# Mutating an antibody Fv against a Catenovulum STAS domain protein

The target was a STAS domain-containing protein from Catenovulum: MTQYTRYQLEKIANITKAEEILNDFRELKVLGQNVKLDASQVERIDTSVLQLIVSLKKSLKEQELELEIENANQVVTNAACICGLNKVLSIN

The starting Fv, with heavy chain (HC) and light chain (LC) each numbered sequentially: VH: EVKLVESGGGLVQPGGSLRLACATSGFTGRISTTSWVRQPPGKALEWLGFILNVPGSSTTEYSASVKGRFTISRDNSQSSLYLQMNTLRAEDSATYYCARVQFLETLALAYWGQGTLVTVSA VL: DIVMTQSPSSLAVSAGEKVTMNCKSSQSLLDSRSGKNLLAWYQQKPGQSPKLLIYWASSRHSGVPDRFTGSGSGTDFALTISSVQAEDLAVYYCKQSLNLTTFGGGTKLEIK

This is the structural model for those sequences.
Amino acid sequence: MTQYTRYQLEKIANITKAEEILNDFRELKVLGQNVKLDASQVERIDTSVLQLIVSLKKSLKEQELELEIENANQVVTNAACICGLNKVLSIN
Amino acid sequence: EVKLVESGGGLVQPGGSLRLACATSGFTGRISTTSWVRQPPGKALEWLGFILNVPGSSTTEYSASVKGRFTISRDNSQSSLYLQMNTLRAEDSATYYCARVQFLETLALAYWGQGTLVTVSA
Amino acid sequence: DIVMTQSPSSLAVSAGEKVTMNCKSSQSLLDSRSGKNLLAWYQQKPGQSPKLLIYWASSRHSGVPDRFTGSGSGTDFALTISSVQAEDLAVYYCKQSLNLTTFGGGTKLEIK
Repeated sequence: MTQYTRYQLEKIANITKAEEILNDFRELKVLGQNVKLDASQVERIDTSVLQLIVSLKKSLKEQELELEIENANQVVTNAACICGLNKVLSIN
Repeated sequence: EVKLVESGGGLVQPGGSLRLACATSGFTGRISTTSWVRQPPGKALEWLGFILNVPGSSTTEYSASVKGRFTISRDNSQSSLYLQMNTLRAEDSATYYCARVQFLETLALAYWGQGTLVTVSA
Repeated sequence: DIVMTQSPSSLAVSAGEKVTMNCKSSQSLLDSRSGKNLLAWYQQKPGQSPKLLIYWASSRHSGVPDRFTGSGSGTDFALTISSVQAEDLAVYYCKQSLNLTTFGGGTKLEIK
């Protein structure tokens, strides 16, 4: 069976949290497992955090691992679409 | 400075239960791996299990020797970890340590508490 | 489970002598993803908690004296103390972390 690490994105996932999220994502890369990002609580997100997610997805793919965004709400899907990242992040 | 402190050890009868605590302080990362390790008097170290804490989730794994009887958990503040020990046997008598990885890529237990003694006797 | 076997179970040497103790695993400890052997060595002095000495088979933890050297790869590993000091009286454990975690049975070092 495929092993996953589940990570909860917080309500505020924008530039004010980007350094903290980046540090967490560096640790996720080291763990070497598939990642599920739970976006159910996200109320604010911007390009800085979306690009961190894209970067993590690419790093995991280099290890033959997957990143999946779960429970994306309209805030997340709208931000990803506006930024042109909806396809690379597999949202909608 | 980083610190781990175990507590909750004591005397318990066979078949009983005991809950150990591991108080952590001084750690800054939000992703962590902490193990419980025991040592019967005069015997070798035995790894019991770990908890991997990630924002919004945790994952536990156990050695075969305690799986089903012992449970590792954390509190909401993430400053304390617990080892719930059920159906205790004489062979569970040991000093119990919590120990934590410094760098996840090494999986090496760089930080250790001083231990707490558990004695299981009739 | 990965079985860890340490040898010898105990030994006694004079201060200043070179000591080598061995650790064998039932399967390779090489992590193909990182290229590192997930093997660590710990020192436990009488009445104390264990201390980390070596990680990744050969990397010294911060503050560990240069006389401690870890070596080996795959299934065969060794800890060498180049000139044993009186304070090195301890039990030494190897530990694998490739599949869960397993300690070896320990090697007790005594100083004559």

All structures and shifts in binding described here were predicted by computation, and none was checked by experiment.

## 1. HC L104W

HC Leu104, in CDR-H3, rested against the target's helical residues Glu27 and Leu31. With tryptophan in its place, the variant ranked far lower than the starting design, which remained the running best. The complex could not be modelled reliably, so the cause is uncertain, but an indole may be too bulky to lie against this helix.

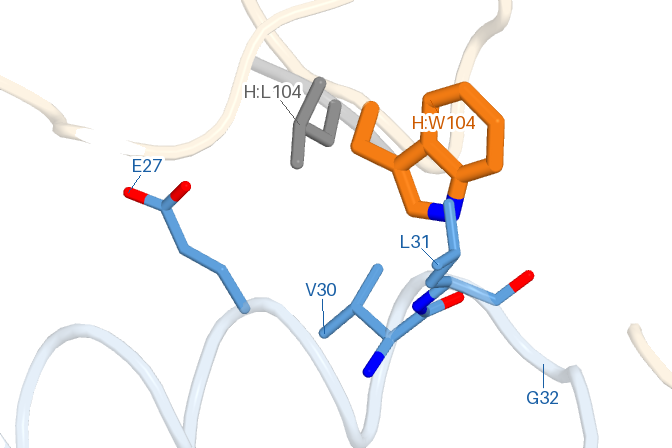
HC L104W near target Glu27, Val30 and Leu31, with the old side chain gray, the new one orange and target residues blue. In every panel, a dashed line is a polar contact in that particular model; the description keeps to bonds found in a majority of the models.

## 2. HC P55V + L104W

The same tryptophan was paired with a mutation of HC Pro55 in CDR-H2, which lay against target Tyr7 and shared a main-chain hydrogen bond with Gln8. This pair also ranked far below the start. No dependable binding geometry emerged. Valine evidently did not rescue the tryptophan, though its own effect could not be separated out.

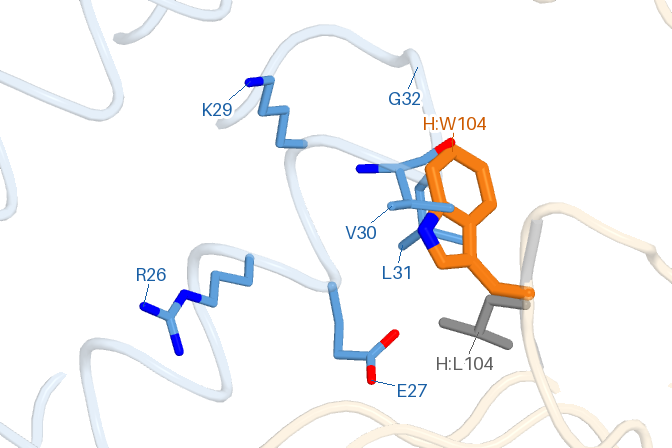
HC L104W near target Glu27, Val30 and Leu31, with the variant superimposed on the earlier design's pose.

## 3. HC R30N + I31K + L52W + LC R33T

In CDR-H1, HC Arg30 formed salt bridges with target Glu10, Glu20 and Asp24 and a hydrogen bond with Tyr7, while HC Ile31 sat against Asp24, Glu27 and Leu28. HC Leu52 in CDR-H2 contacted target Leu31, and LC Arg33 in CDR-L1 lay on target Gly32, hydrogen-bonding to Gln63 and the Val30 backbone.

Replacing all four left the variant ranked far lower than the start. It had no trustworthy placement on the target. Lost charge pairing and disrupted aliphatic packing are both plausible causes, but no single mutation could be blamed.

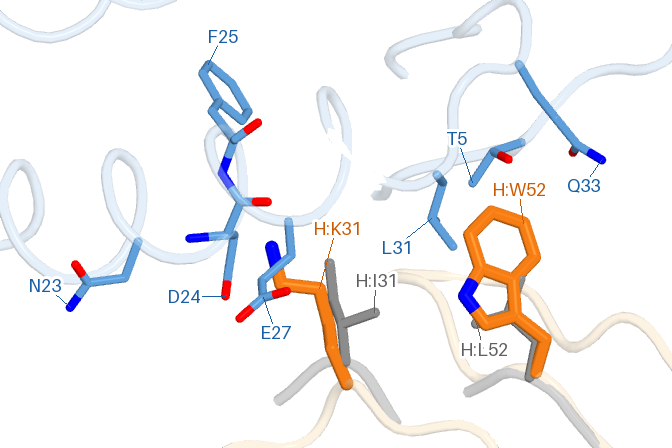
HC I31K + L52W overlaid on the earlier design's pose, near target Asp24, Glu27 and Leu31.

## 4. HC N53D + V54T + S58P + Q102E

HC Val54, in CDR-H2, leaned on the target's strand residues Thr5 and Tyr7. HC Asn53 and Ser58 in that loop, and HC Gln102 in CDR-H3, made no consistent contact. The combination ranked lower than the start.

HC Thr54 exchanged the valine's packing for a hydrogen bond to the target's Arg6 backbone, while HC Ser57 lost its own bond to that backbone. The other new residues stayed unengaged, and HC Leu104 picked up target Val30. Poorer strand packing may explain the drop, as may added negative charge near an acidic surface.

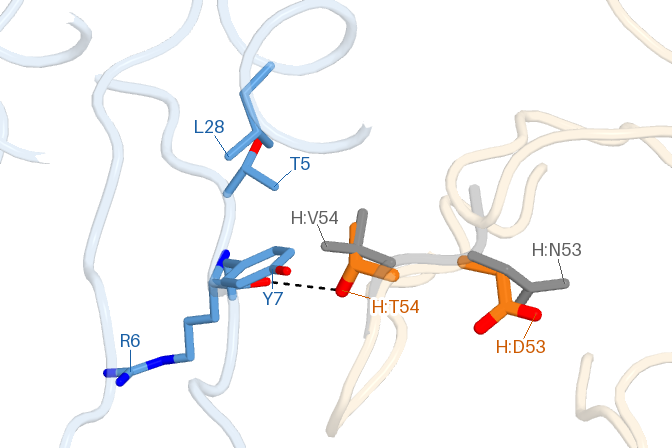
HC N53D + V54T, with target Thr5, Arg6, Tyr7 and Leu28.

## 5. HC S57E

HC Ser57, in CDR-H2, lay against target Arg6 and hydrogen-bonded to its backbone. Glutamate here ranked far lower than the starting serine. It still touched Arg6, but the hydrogen bond was gone and no salt bridge replaced it. The likely cost was an interaction given up with nothing in return, since opposite charges pair well only when their geometry allows.

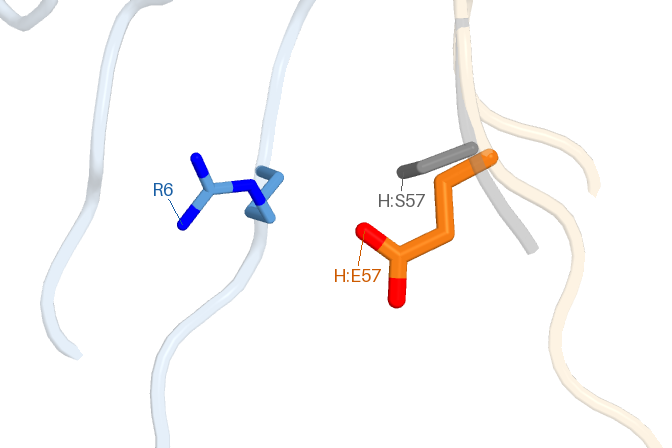
HC S57E beside target Arg6.

## 6. HC R30S

This mutation shortened HC Arg30, the partner of target Tyr7 and of the acidic cluster of Glu10, Glu20 and Asp24. Against the start, it ranked far lower.

HC Ser30 hydrogen-bonded to target Glu20 and, through its backbone, to Asp24, but the salt bridges disappeared. HC Ile31 gained contact with target Tyr7, and LC Arg33 lost its bond to target Gln63. Neutral hydrogen bonds apparently could not stand in for a long, positive side chain among these carboxylates.

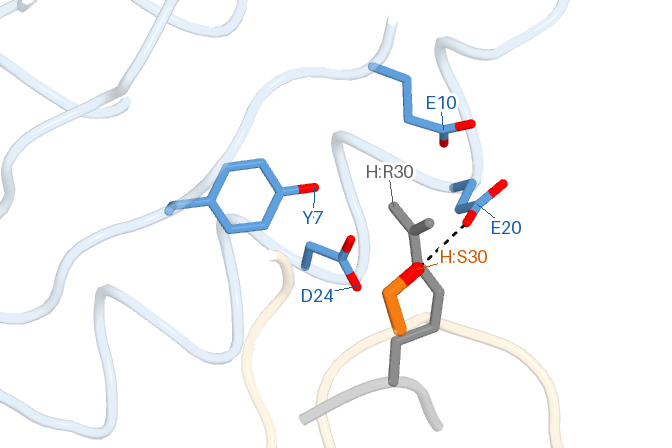
HC R30S, with target Tyr7, Glu10, Glu20 and Asp24.

## 7. LC S34R + S59N

Neither LC Ser34 in CDR-L1 nor LC Ser59 in CDR-L2 had a persistent contact with the target. The variant ranked higher than the start and became the running best, carrying both mutations forward.

LC Arg34 hydrogen-bonded to the backbone of target Val30, while LC Asn59 remained uninvolved and LC Arg33 lost its bond to target Gln63. Arginine suits the exposed carbonyls near a helix end, making it the likelier contributor, although the mutations were not tested apart.

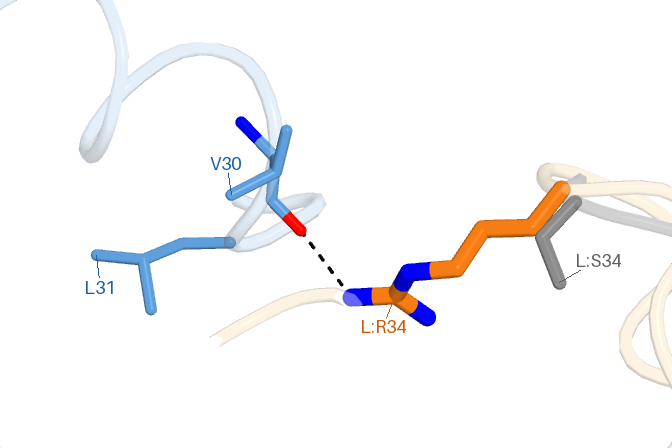
LC S34R beside target Val30 and Leu31.

## 8. HC V54L

HC Val54, which had rested on target Thr5 and Tyr7, was enlarged by one carbon to leucine. That was enough for the variant to rank far below the running best. The leucine only grazed target Thr5, Arg6 and Leu28. Hydrophobicity alone therefore seemed insufficient, and valine's compact, beta-branched shape probably fitted the strand better.

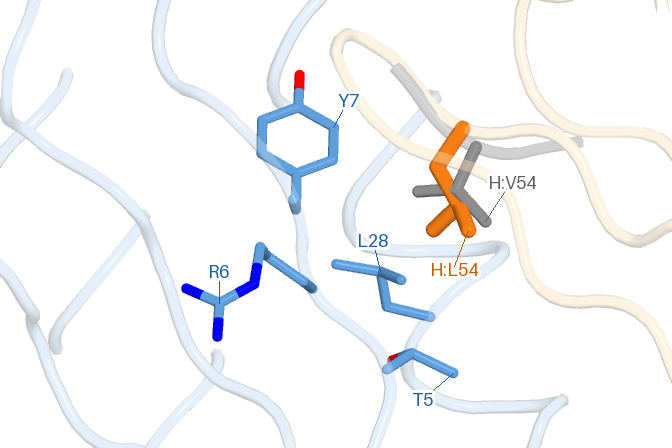
HC V54L, with target Thr5, Arg6, Tyr7 and Leu28.

## 9. HC P55L + S57K

Both mutations fell along the target strand, where HC Pro55 met Tyr7 and the Gln8 backbone, and HC Ser57 bonded to the Arg6 backbone. The result ranked far lower than the running best. Its position on the target was too uncertain to assign contacts. Losing proline may have loosened the loop, and lysine may have failed to replace the serine's bond.

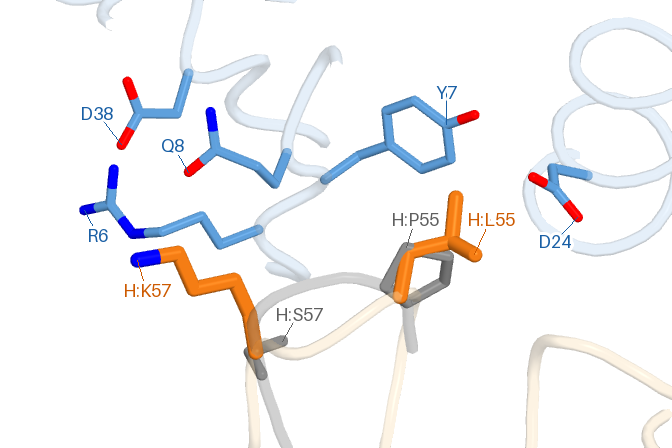
HC P55L + S57K, with target Arg6, Tyr7, Gln8, Asp24 and Asp38.

## 10. HC T33I

HC Thr33, a CDR-H1 residue without a stable target contact, became isoleucine. This variant ranked higher and took over as the running best. HC Ile33 made only glancing contact with target Leu31, which hardly explains the gain. It may have extended the nonpolar surface facing that leucine or helped to settle the loop.

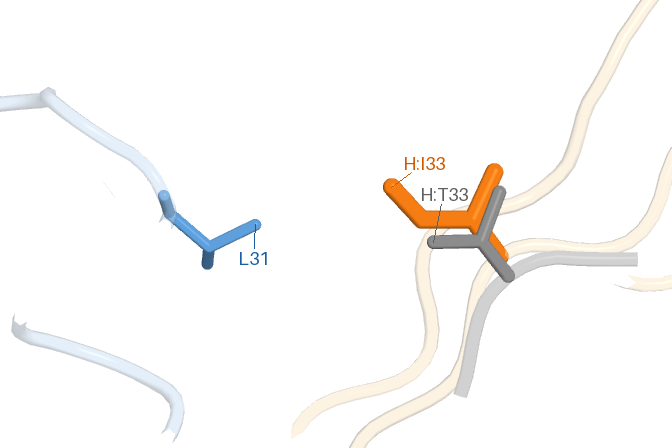
HC T33I beside target Leu31.

## 11. HC R30M + I31K + S57N + LC R34L

HC Arg30 engaged the target's acidic cluster and Tyr7, and HC Ile31 its helix at Asp24, Glu27 and Leu28. HC Ser57 and LC Arg34 bonded to the target backbone at Arg6 and Val30, respectively. With all four mutated, the design ranked far beneath the running best.

The model settled on no credible arrangement. Methionine and leucine lack arginine's charge and side-chain hydrogen-bond donors, and variant 6 suggested that losing HC Arg30 could alone have been enough.

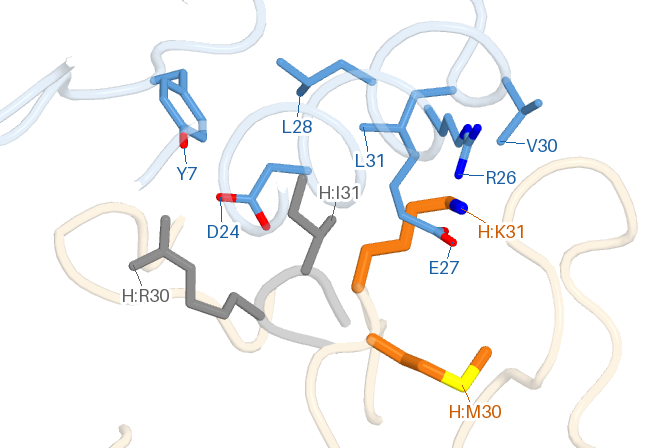
HC R30M + I31K placed on the earlier design's pose, near target Tyr7, Asp24, Glu27 and Leu28.

## 12. HC G29S + N53I + S57Y + A108S

Of these residues, only HC Ser57 regularly engaged the target, through the Arg6 backbone. HC Gly29, Asn53 and Ala108 belonged to CDR-H1, CDR-H2 and CDR-H3, respectively. The variant ranked above the running best and replaced it, with all four mutations kept.

HC Tyr57 gave up the backbone bond but spread across target Arg6, Tyr7, Gln8 and Asp38, hydrogen-bonding to Asp38. HC Ser29 brushed target Glu27, HC Glu105 gained contact with target Val30, and HC Ile53 and Ser108 found no lasting partner. A broad ring with a polar tip plausibly suited these strands, although this variant did not isolate its contribution.

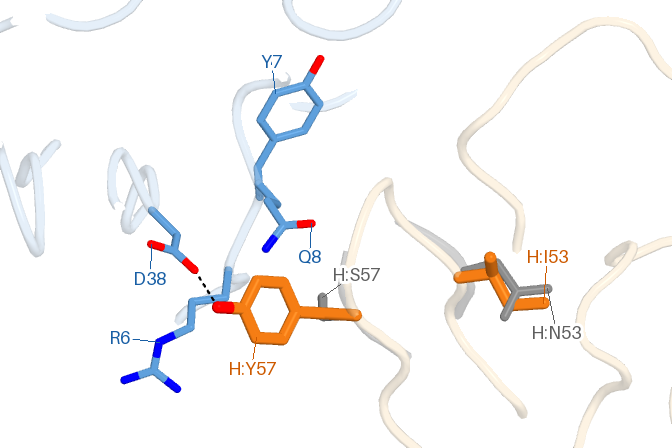
HC N53I + S57Y, with target Arg6, Tyr7, Gln8 and Asp38.

## 13. HC P55K + Y57S + Q102T + LC N99R

HC Pro55 met target Tyr7 and Gln8, and HC Tyr57 covered Arg6 through Gln8 as well as Asp38. HC Gln102 and LC Asn99, the latter in CDR-L3, had no regular contacts. Together these mutations ranked far lower than the running best.

HC Lys55 kept the proline's contacts and formed salt bridges with target Glu10, Glu20 and Asp24, but HC Arg30 lost its bridge to Glu10. HC Ser57 recovered only the bond to the target's Arg6 backbone, the HC Ile31 backbone bonded to target Glu27, and the other new residues stayed unengaged. The lysine probably competed for carboxylates that were already paired, while the tyrosine's packing went unreplaced.

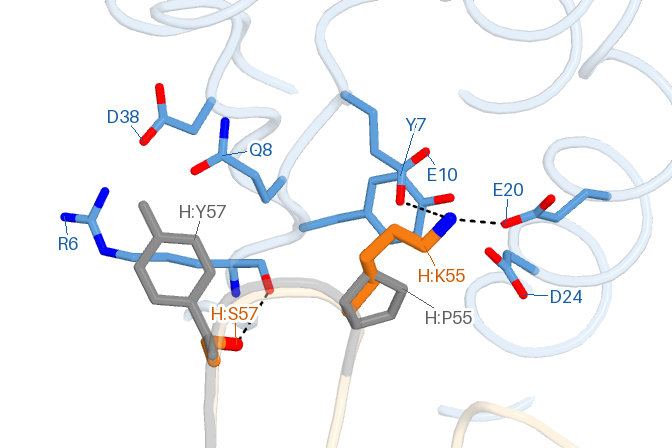
HC P55K + Y57S, with target Arg6, Tyr7, Gln8, Glu10, Glu20, Asp24 and Asp38.

## 14. HC I31P

HC Ile31 nestled against target Asp24, Glu27 and Leu28. Proline at this position ranked far below the running best. It retained Asp24 and Glu27 but no longer reached Leu28, and LC Arg34 lost a hydrogen bond to the target's Leu31 backbone. The missing hydrophobic contact is a likely cause, and proline may also have strained CDR-H1.

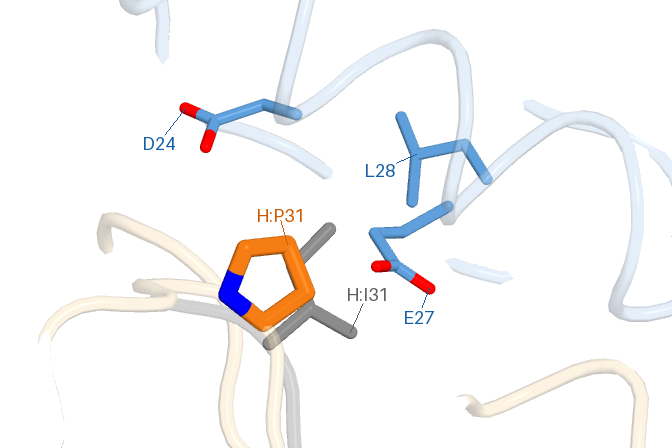
HC I31P beside target Asp24, Glu27 and Leu28.

## 15. HC G56S + L104A

HC Gly56 in CDR-H2 skimmed target Gln8, while HC Leu104 lay on target Glu27. Compared with the running best, the double mutant ranked far lower. No reliable complex was obtained. Alanine may have been too small to cover the helix, or serine may have disturbed a turn that relied on glycine's flexibility.

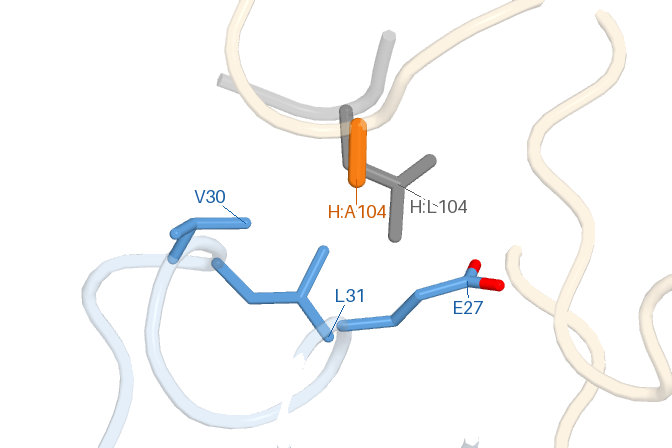
HC L104A, with target Glu27, Val30 and Leu31.

## 16. HC S29G + Y57R

HC Ser29 lightly touched target Glu27, whereas HC Tyr57 spanned target Arg6, Tyr7, Gln8 and Asp38. Mutating both gave a variant that ranked far lower than the running best.

HC Gly29 kept the same faint contact. HC Arg57 lay against target Arg6, hydrogen-bonded to Gln8 and formed a salt bridge with Asp38, but covered the strands less broadly. This suggested that aromatic packing was worth more here than a charge pair, though an effect of the glycine could not be excluded.

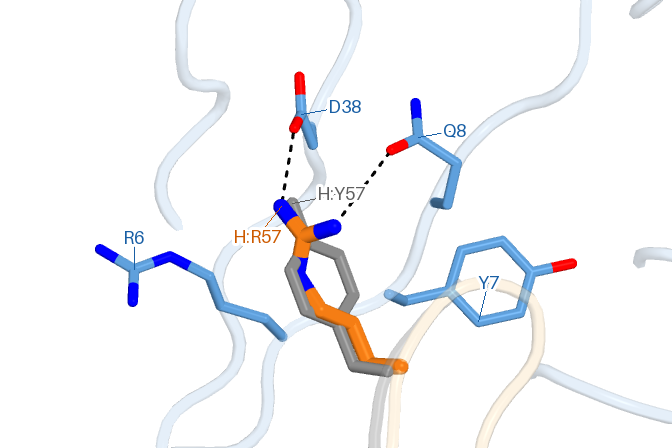
HC Y57R, with target Arg6, Tyr7, Gln8 and Asp38.

## 17. HC I53F + P55K + Y57S + Q102E

HC Pro55 and Tyr57, seated on the target strands around Tyr7, were mutated alongside HC Ile53 and Gln102, which lacked steady partners. This variant, too, ranked far below the running best.

As in variant 13, HC Lys55 joined the acidic cluster, HC Arg30 lost its bridge to target Glu10, and HC Ser57 bonded to the target's Arg6 backbone. HC Phe53 and Glu102 remained unengaged, while HC Glu61 gained a hydrogen bond to target Gln3. The repetition pointed to HC P55K + Y57S as the likely cause, without separating the two.

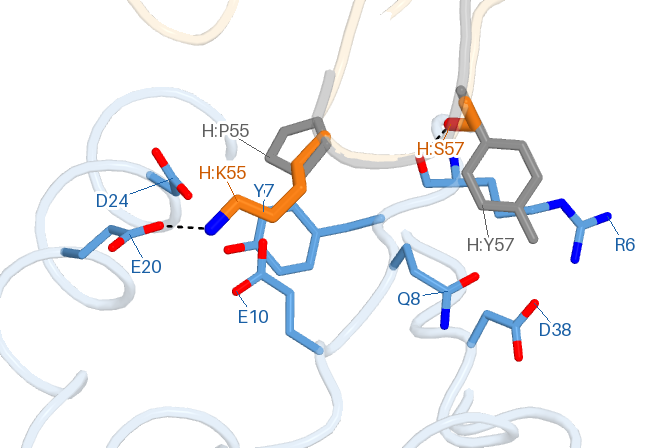
HC P55K + Y57S near target Arg6, Tyr7, Glu10, Glu20, Asp24 and Asp38.

## The final design

Variant 12 was the overall best, ranking far higher than the start with a confidently predicted interface. It carried HC G29S + T33I + N53I + S57Y + A108S and LC S34R + S59N.

Its sequence was: VH: EVKLVESGGGLVQPGGSLRLACATSGFTSRISITSWVRQPPGKALEWLGFILIVPGYSTTEYSASVKGRFTISRDNSQSSLYLQMNTLRAEDSATYYCARVQFLETLSLAYWGQGTLVTVSA VL: DIVMTQSPSSLAVSAGEKVTMNCKSSQSLLDSRRGKNLLAWYQQKPGQSPKLLIYWASNRHSGVPDRFTGSGSGTDFALTISSVQAEDLAVYYCKQSLNLTTFGGGTKLEIK

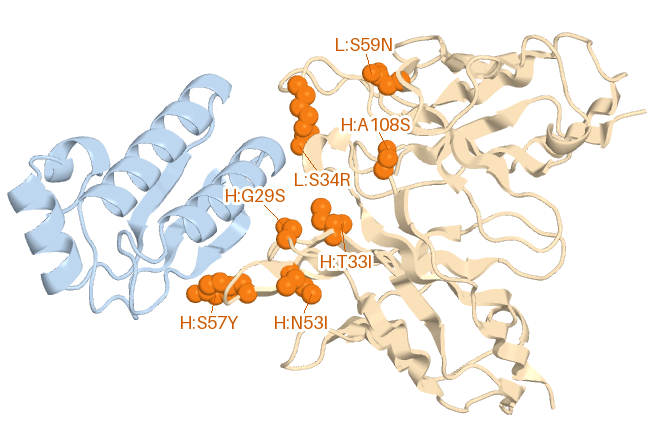
The whole final complex, with the target pale blue, the binder pale orange and side chains that differ from the start as orange spheres.

## What this target wants from a binder

At the target's acidic cluster, the predictions favored arginine at HC 30, which finally formed salt bridges with Glu10 and Asp24 and lay against Glu20. Along the strands, they favored compact HC Val54 on Thr5, HC Pro55 on Tyr7 with a main-chain bond to Gln8, and aromatic HC Tyr57 reaching Asp38.

On the target helix, the preferred side chains were aliphatic: HC Ile31 at Leu28, HC Leu104 at Glu27, and HC Ile33 near Leu31. HC Leu52 also contacted that leucine but was never mutated alone. Around the helix end, the best design used LC Arg33 and Arg34 to hydrogen-bond to the target backbone.

Single mutations argued against serine at HC 30, proline at HC 31, leucine at HC 54, glutamate at HC 57 and tryptophan at HC 104. Combined mutations cautioned, less directly, against replacing HC Pro55 or Tyr57. Even when such variants formed new salt bridges, the predictions favored keeping the proline and the tyrosine's broad packing.